# Mutating an antibody Fv against a Streptomycetaceae Holliday junction resolvase

A glutamate in a short helix near the target's C-terminus stands out at this site, because both antibody chains meet on it in the starting design. The target is a Holliday junction resolvase from Streptomycetaceae, possibly just one domain of it.

Target sequence: MTRSNYARGRDLEHRVRSELREQGYEVLRTAGSKSKVDLVAIKPRQILFVQCKRSGALPPAEWNALWDLSAIAGAVPVLAEQLSRGRRYWRLTARKAIPGARQPMVELQLDELAGVPL

Starting Fv: VH: EVQLLESGGGLVQPGGSLRLSCAASGFTVGESAMSWVRQAPGKGLEWVSSILAYGDNTYYADSVKGRFTISRDNSKNTLYLQMNSLRAEDTAVYYCARLGVFDPNSPEYKAVWGQGTTVTVSS VL: QAVLTQPASLSASPGASASLTCTLRSGIYVETKSVYWYQQKPGSPPQYLLRYLSDSNKQQGSGVPSRFSGSKDASANAGILLISGLQSEDEADYYCMILKKGRTVFGGGTKLTVL

This is the structural model for those sequences.
Amino acid sequence: MTRSNYARGRDLEHRVRSELREQGYEVLRTAGSKSKVDLVAIKPRQILFVQCKRSGALPPAEWNALWDLSAIAGAVPVLAEQLSRGRRYWRLTARKAIPGARQPMVELQLDELAGVPL
Amino acid sequence: EVQLLESGGGLVQPGGSLRLSCAASGFTVGESAMSWVRQAPGKGLEWVSSILAYGDNTYYADSVKGRFTISRDNSKNTLYLQMNSLRAEDTAVYYCARLGVFDPNSPEYKAVWGQGTTVTVSS
Amino acid sequence: QAVLTQPASLSASPGASASLTCTLRSGIYVETKSVYWYQQKPGSPPQYLLRYLSDSNKQQGSGVPSRFSGSKDASANAGILLISGLQSEDEADYYCMILKKGRTVFGGGTKLTVL
């Protein structure tokens, strides 16, 4: 049965929230589909601003909005991607100036964040 | 220089108790995830317990849950493992370890192991 | 049902390569897990070798020769430690490890013999 893009996007956000909670984060969801950030994950001395995108890609405007807001808050900008099995997480490392350029990001493993000092 | 030094091992009878200590130097023990890992004679590594950075989040292997308690004292920069109701199968070398993992801002893994302290549970 | 499965032993000749596997239990997907590797020689604590999450996120331990490398075989749901140009000092026990829900999980270890 074919599922809508909205339903698939909601499923990803639900799974990411669940995985973040398993790692001990308090997780807040933002309202509305046009938010710069889908989820805010909080634990002592660590704040993640998470955008969920099934494709694992953001256009420069959305990328830079996440980056800039994270810098203001002292949060870590995170992009969550859907794989055929499981999710992949990325930390943004710079602003994105050019559409289509390789995204400046490094892969994260969430279980590793549970024990990392900040 | 980062170092971990275990102490408190020894010979104990079944049902007895023992407290292991792990003194850390070169880093702040409360700012890293810390673990106890044991190895029975001639056997593999078995994770025993972990305590996460900056908090009281603790985790235990099913084999020790309810009998062992991990804790730390930040003022002494020391990790502890309180072992109660000891059994023969708890006989092992106990390693204190910083199995510190990926830092999203500085993604370098810097594992540190102590030299181990031996616990023998025998009548 | 062990979470991580390693063959108990493996033999290889000096100068050859050894491929050590670490298979994750069904329901845990290697694609999303950092696989850590440790070497242990008799009478010594384990020594960190490397971590492999992906080609863009991997780490060689300090002082670990480049002939040690990590990879994954997704079809087998396994992490792989490749040791090329085998030397006699590579004879040791090798453990894989993953993090899962705040726990540290070790494989059973592989004894590598260099003959």

All structures and binding effects here are computed rather than measured, so they may be mistaken. Binder residues carry H: for the heavy chain or L: for the light chain, while target residues, such as that glutamate, E112, have no prefix. Numbering runs sequentially along each chain and follows no antibody scheme. Each round starts from the baseline, meaning the best design so far.

## Round 1: L:K100H

L:K100, in CDR-L3, only grazes D111. Predicted binding to the target improves after L:K100H, and the variant becomes the baseline.

The histidine has just as little contact with D111, but its neighbour L:L99 gains a backbone hydrogen bond to Q109. The benefit may therefore be indirect, through the way the loop settles.

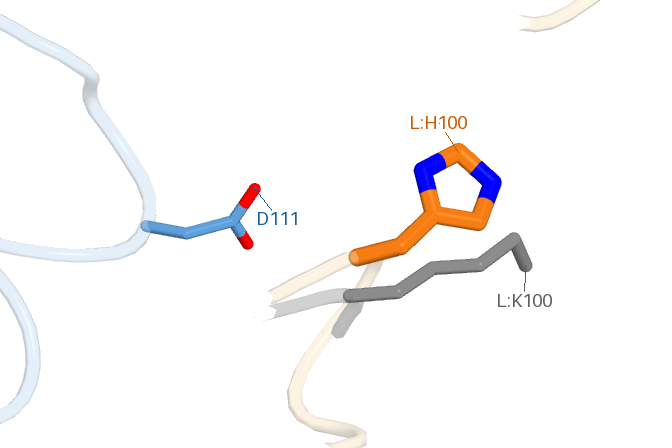
L:K100H beside D111, with the old side chain in gray, the new one in orange and the target residue in blue. Here and below, any dashes link polar atoms that lie close in one sampled model; a bond that most other predictions lack is treated as absent in the text.

## Round 2: H:N57S

H:N57, in CDR-H2, brushes G24 and K43. Against the baseline, H:N57S is predicted to leave binding about the same, so it is not kept.

Serine finds no lasting contact, and a hydrogen bond from H:N105 to R91 disappears. Neither loss seems to matter much.

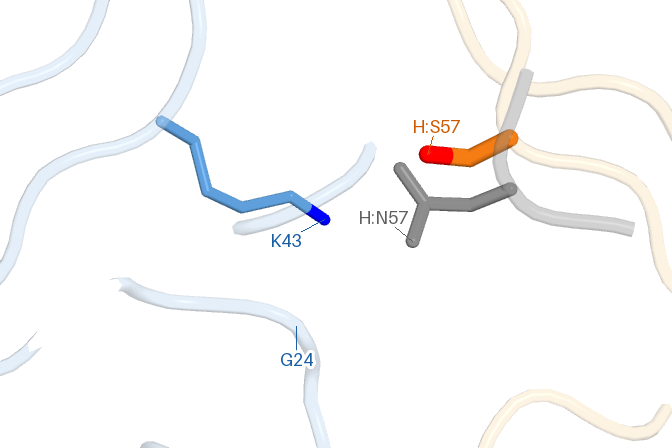
H:N57S with target residues G24 and K43.

## Round 3: L:R51K

The framework residue L:R51 forms a salt bridge with E112. If the binder takes on L:R51K, its engagement with the target is expected to be preserved. The baseline stays as it is.

Lysine makes the same salt bridge, which suggests that the two long, positive side chains are roughly interchangeable here.

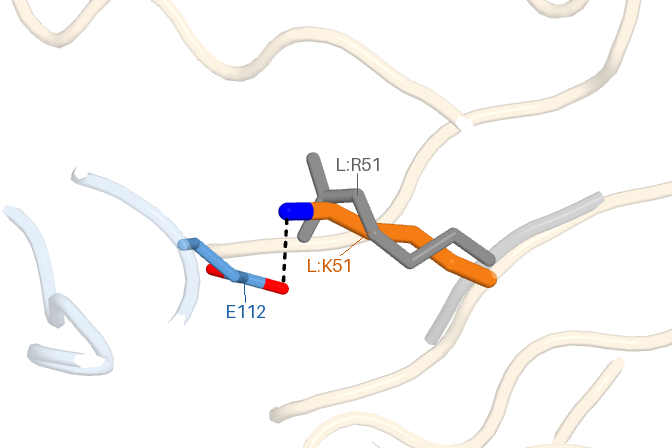
L:R51K with target residue E112.

## Round 4: H:N57D

This mutation puts a negative charge where H:N57 lightly touches G24 and K43. As far as predicted binding goes, H:N57D is neutral, and asparagine stays.

Aspartate has no steady partner, not even the positive K43, while L:S34 picks up a hydrogen bond to Q109. Taken with the serine result, this suggests a peripheral position.

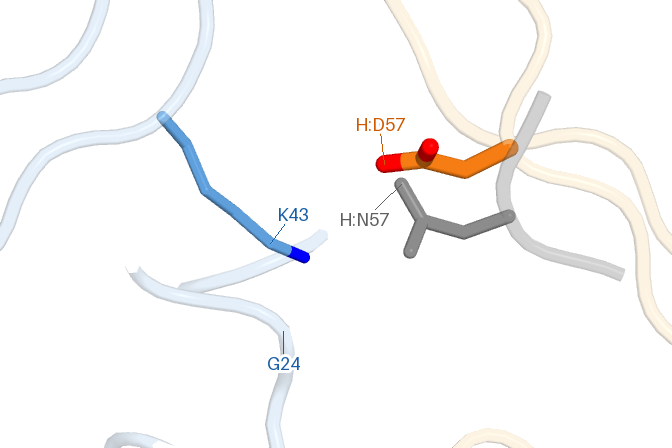
H:N57D with target residues G24 and K43.

## Round 5: H:A33G/L:E31D

H:A33 in CDR-H1 just reaches G115, and L:E31 in CDR-L1 forms a salt bridge with R85. Next to the baseline, the H:A33G/L:E31D variant is modelled to bind about equally well. Neither mutation is carried forward.

Glycine still skims G115, and aspartate keeps the bridge despite being a carbon shorter. The H:N105 hydrogen bond to R91 is lost. Retaining the charge probably makes the shortening tolerable, though neither mutation is tested alone.

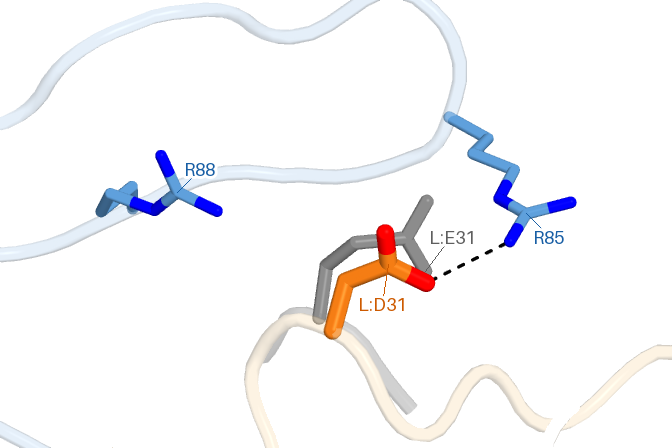
L:E31D with target residues R85 and R88.

## Round 6: H:Y54F

H:Y54, in CDR-H2, rests against R45 and P117, and H:Y54F removes its hydroxyl. Built from the baseline, this variant is computed to be neither stronger nor weaker, so tyrosine remains.

Phenylalanine meets the same residues, implying that the ring supplies the packing. The L:L99 backbone bond to Q109 vanishes at no evident cost, which cautions against explaining round 1 by that bond alone.

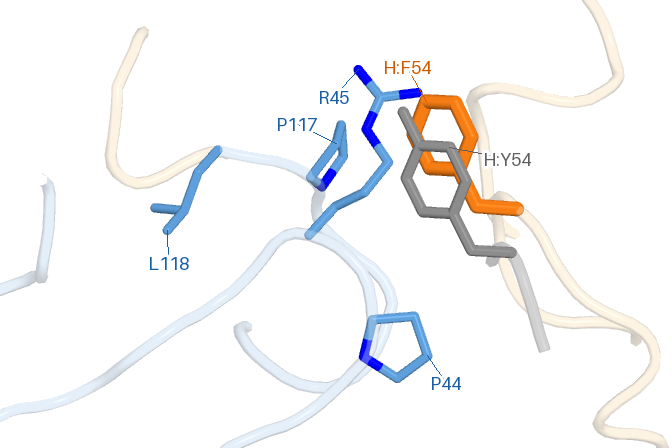
H:Y54F among target residues P44, R45, P117 and L118.

## Round 7: H:S32F/L:R51S

H:S32 in CDR-H1 has no stable target contact, whereas L:R51 has its salt bridge to E112. After H:S32F/L:R51S, predicted binding improves, and both mutations enter the baseline.

H:F32 finds no steady partner either, and L:S51 gives up the bridge for a faint touch on L118. Elsewhere, H:Y109 now packs against V116, L:S56 hydrogen-bonds to the E107 backbone, and L:N57 hydrogen-bonds to E112. Gone are the packing of H:D103 on V116, the H:N105 bond to R91 and the L:K33 salt bridge with D111.

Removing the long arginine may let neighbouring residues fit more closely, but this round cannot divide the credit between the two mutations.

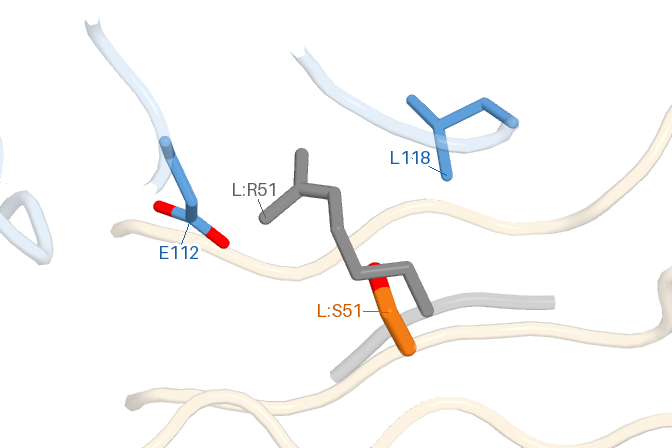
L:R51S with target residues E112 and L118.

## Round 8: H:F102R

H:F102, in CDR-H3, nestles against L108, E112, L113 and V116. If the binder takes on H:F102R, its engagement is expected to be severely impaired. Phenylalanine stays.

Arginine packs against E112 and forms a salt bridge with it, but loses the hydrophobic partners. The binder shifts on the target, and the H:Y109, L:S56 and L:N57 contacts gained in round 7 disappear. An ion pair apparently cannot replace a ring that covers a nonpolar patch.

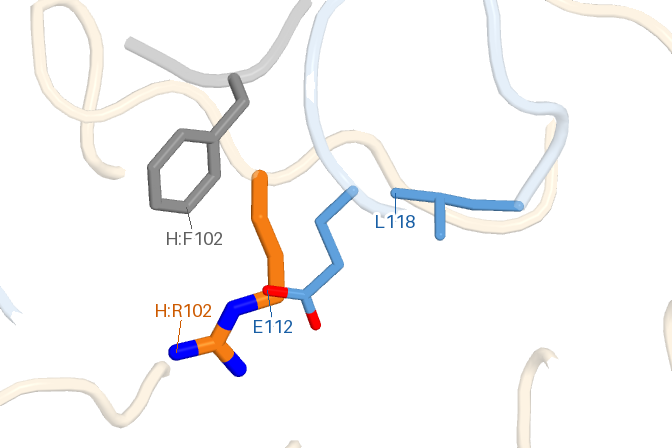
H:F102R near E112 and L118, with the old binder laid onto the new pose.

## Round 9: L:S51K

L:S51 makes only glancing contact with L118, and L:S51K returns a positive charge to this position. For predicted binding, the mutation is detrimental, so serine is retained.

The salt bridge to E112 returns, as does the one from L:K33 to D111. However, H:Y109 leaves V116, and L:N57 loses its bond to E112. Since lysine and arginine tie in round 3, the likely reading is that either long cation obstructs an arrangement that serine allows. That supports a role for L:R51S in round 7, while the contribution of H:S32F remains unknown.

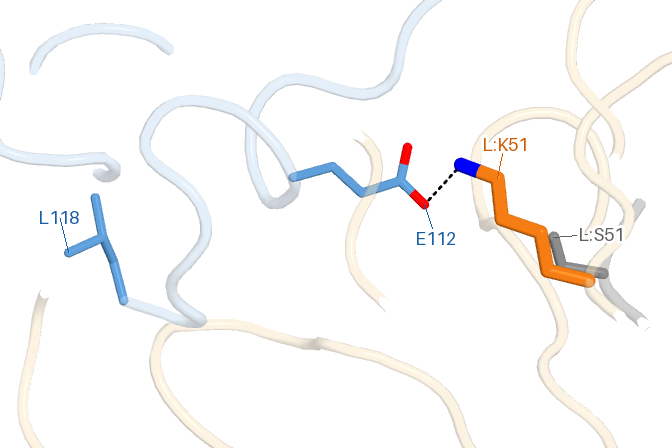
L:S51K with target residues E112 and L118.

## Round 10: L:E31Y

L:E31Y replaces the acid paired with R85 by a neutral aromatic residue. Next to the baseline, the variant is predicted to bind far worse, and it is dropped.

It cannot be placed reliably on the target, so its contacts are unknown. Given that aspartate is tolerated in round 5, the lost charge, the added bulk or both are plausible causes.

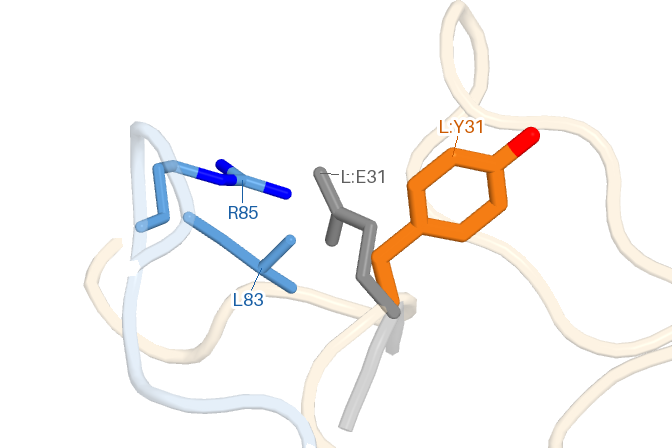
L:E31Y near L83 and R85, with the variant laid onto the earlier design's pose.

## Round 11: L:G102L

L:G102, in CDR-L3, has marginal contact with D111. The L:G102L variant, built from the baseline, is computed to be the stronger binder and takes its place.

Leucine packs against Q23, and its backbone hydrogen-bonds to D111. The side chain reaches a helix surface that glycine cannot cover, and replacing a flexible glycine may also steady the loop.

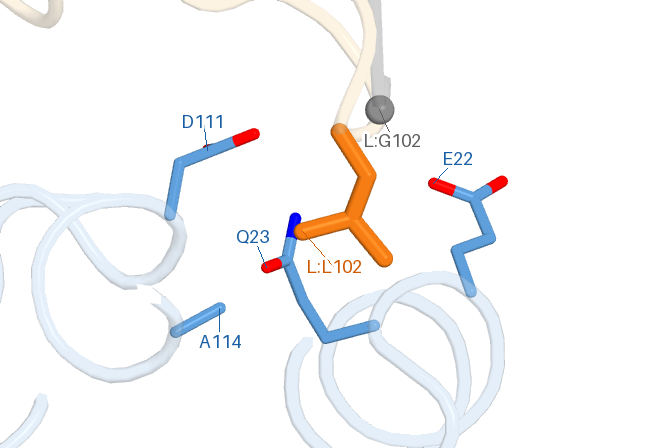
L:G102L among target residues E22, Q23, D111 and A114.

## Round 12: L:Y29D/L:L102Y

L:Y29 in CDR-L1 lies against R85, while L:L102 engages Q23 and D111. Against the baseline, L:Y29D/L:L102Y is predicted to give a far weaker binder. Neither mutation is kept.

Aspartate makes no lasting contact, although its charge complements R85. L:Y102 keeps the backbone bond and packs against D111, but leaves Q23. The pose moves, breaking the L:E31 bridge to R85, the packing of H:Y109 on L118 and the L:S56 bond to the E107 backbone. Either mutation, or both, could be responsible.

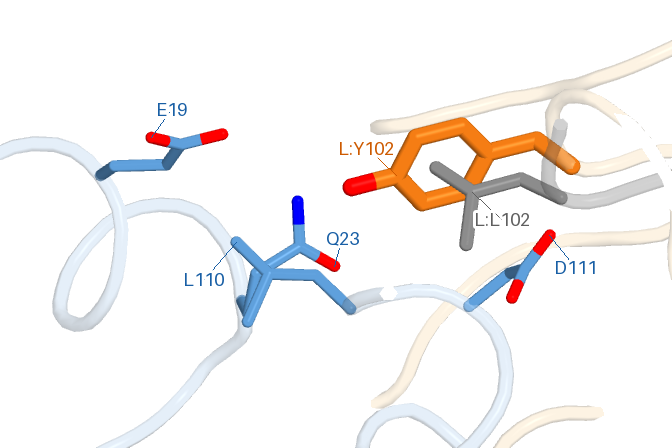
L:L102Y near E19, Q23, L110 and D111, with the old binder laid onto the new pose.

## Round 13: L:Y29S

Here the tyrosine lying against R85 is changed alone, to a small polar residue. Predicted binding after L:Y29S is greatly reduced, and the baseline stands.

No trustworthy pose emerges. Both variants lacking this ring fare badly, which suggests that R85 needs a broad aromatic surface to lean on. Losing it might also account for round 12, leaving the effect of L:L102Y unresolved.

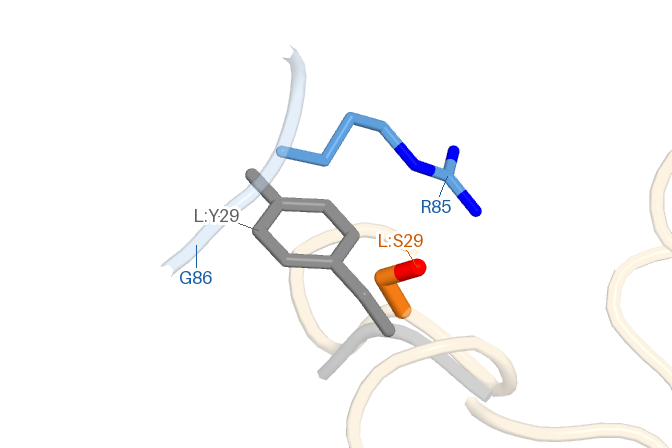
L:Y29S near R85 and G86, with the variant laid onto the earlier design's pose.

## Round 14: L:L102I

L:L102 touches Q23 and bonds to D111 through its backbone. Against the baseline, L:L102I is predicted to make a poorer binder, so leucine stays.

Isoleucine keeps both interactions, so the contacts do not explain the decline. Its branch next to the backbone may suit this loop less well.

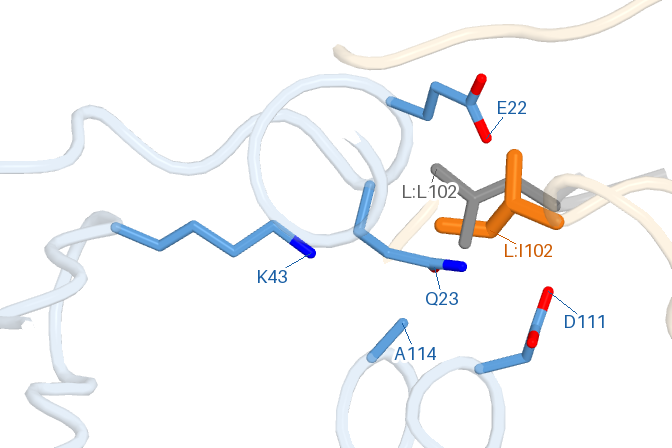
L:L102I among target residues E22, Q23, K43, D111 and A114.

## The resulting design

The best design overall carries H:S32F/L:R51S/L:K100H/L:G102L. It is predicted to bind far better than the starting Fv, and its interface is modelled with confidence.

Final Fv: VH: EVQLLESGGGLVQPGGSLRLSCAASGFTVGEFAMSWVRQAPGKGLEWVSSILAYGDNTYYADSVKGRFTISRDNSKNTLYLQMNSLRAEDTAVYYCARLGVFDPNSPEYKAVWGQGTTVTVSS VL: QAVLTQPASLSASPGASASLTCTLRSGIYVETKSVYWYQQKPGSPPQYLLSYLSDSNKQQGSGVPSRFSGSKDASANAGILLISGLQSEDEADYYCMILHKLRTVFGGGTKLTVL

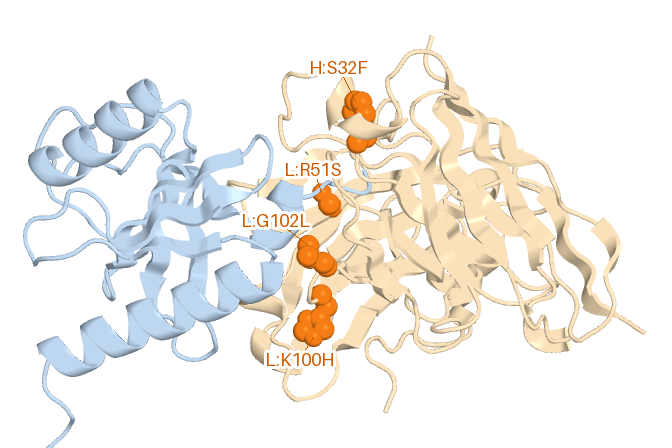
The whole final complex, with the target in pale blue, the binder in pale orange and the side chains that differ from the start as orange spheres.

## What this target wants

The predictions favor hydrophobic cover for the target's C-terminal stretch. H:F102 supplies a ring against L108, L113 and V116, while H:L99, H:Y109 and L:Y36, none of them mutated here, help enclose V116 through L118. At R85, they favor an aromatic residue at L:29 together with an acid at L:31, where glutamate or aspartate appears to serve.

Around E112, the favored arrangement uses neutral hydrogen bonds from L:S34, L:Y36 and L:N57, with a small serine at L:51. In CDR-L3, histidine is preferred to lysine at L:100, and leucine to glycine or isoleucine at L:102. H:54 accepts either tyrosine or phenylalanine, and H:57 tolerates the small polar residues tried.

The predictions argue against removing the ring or the acid beside R85, and against putting a long cation at H:102 or L:51 to pair with E112. Those salt bridges form in the models, but other contacts are lost and predicted binding falls.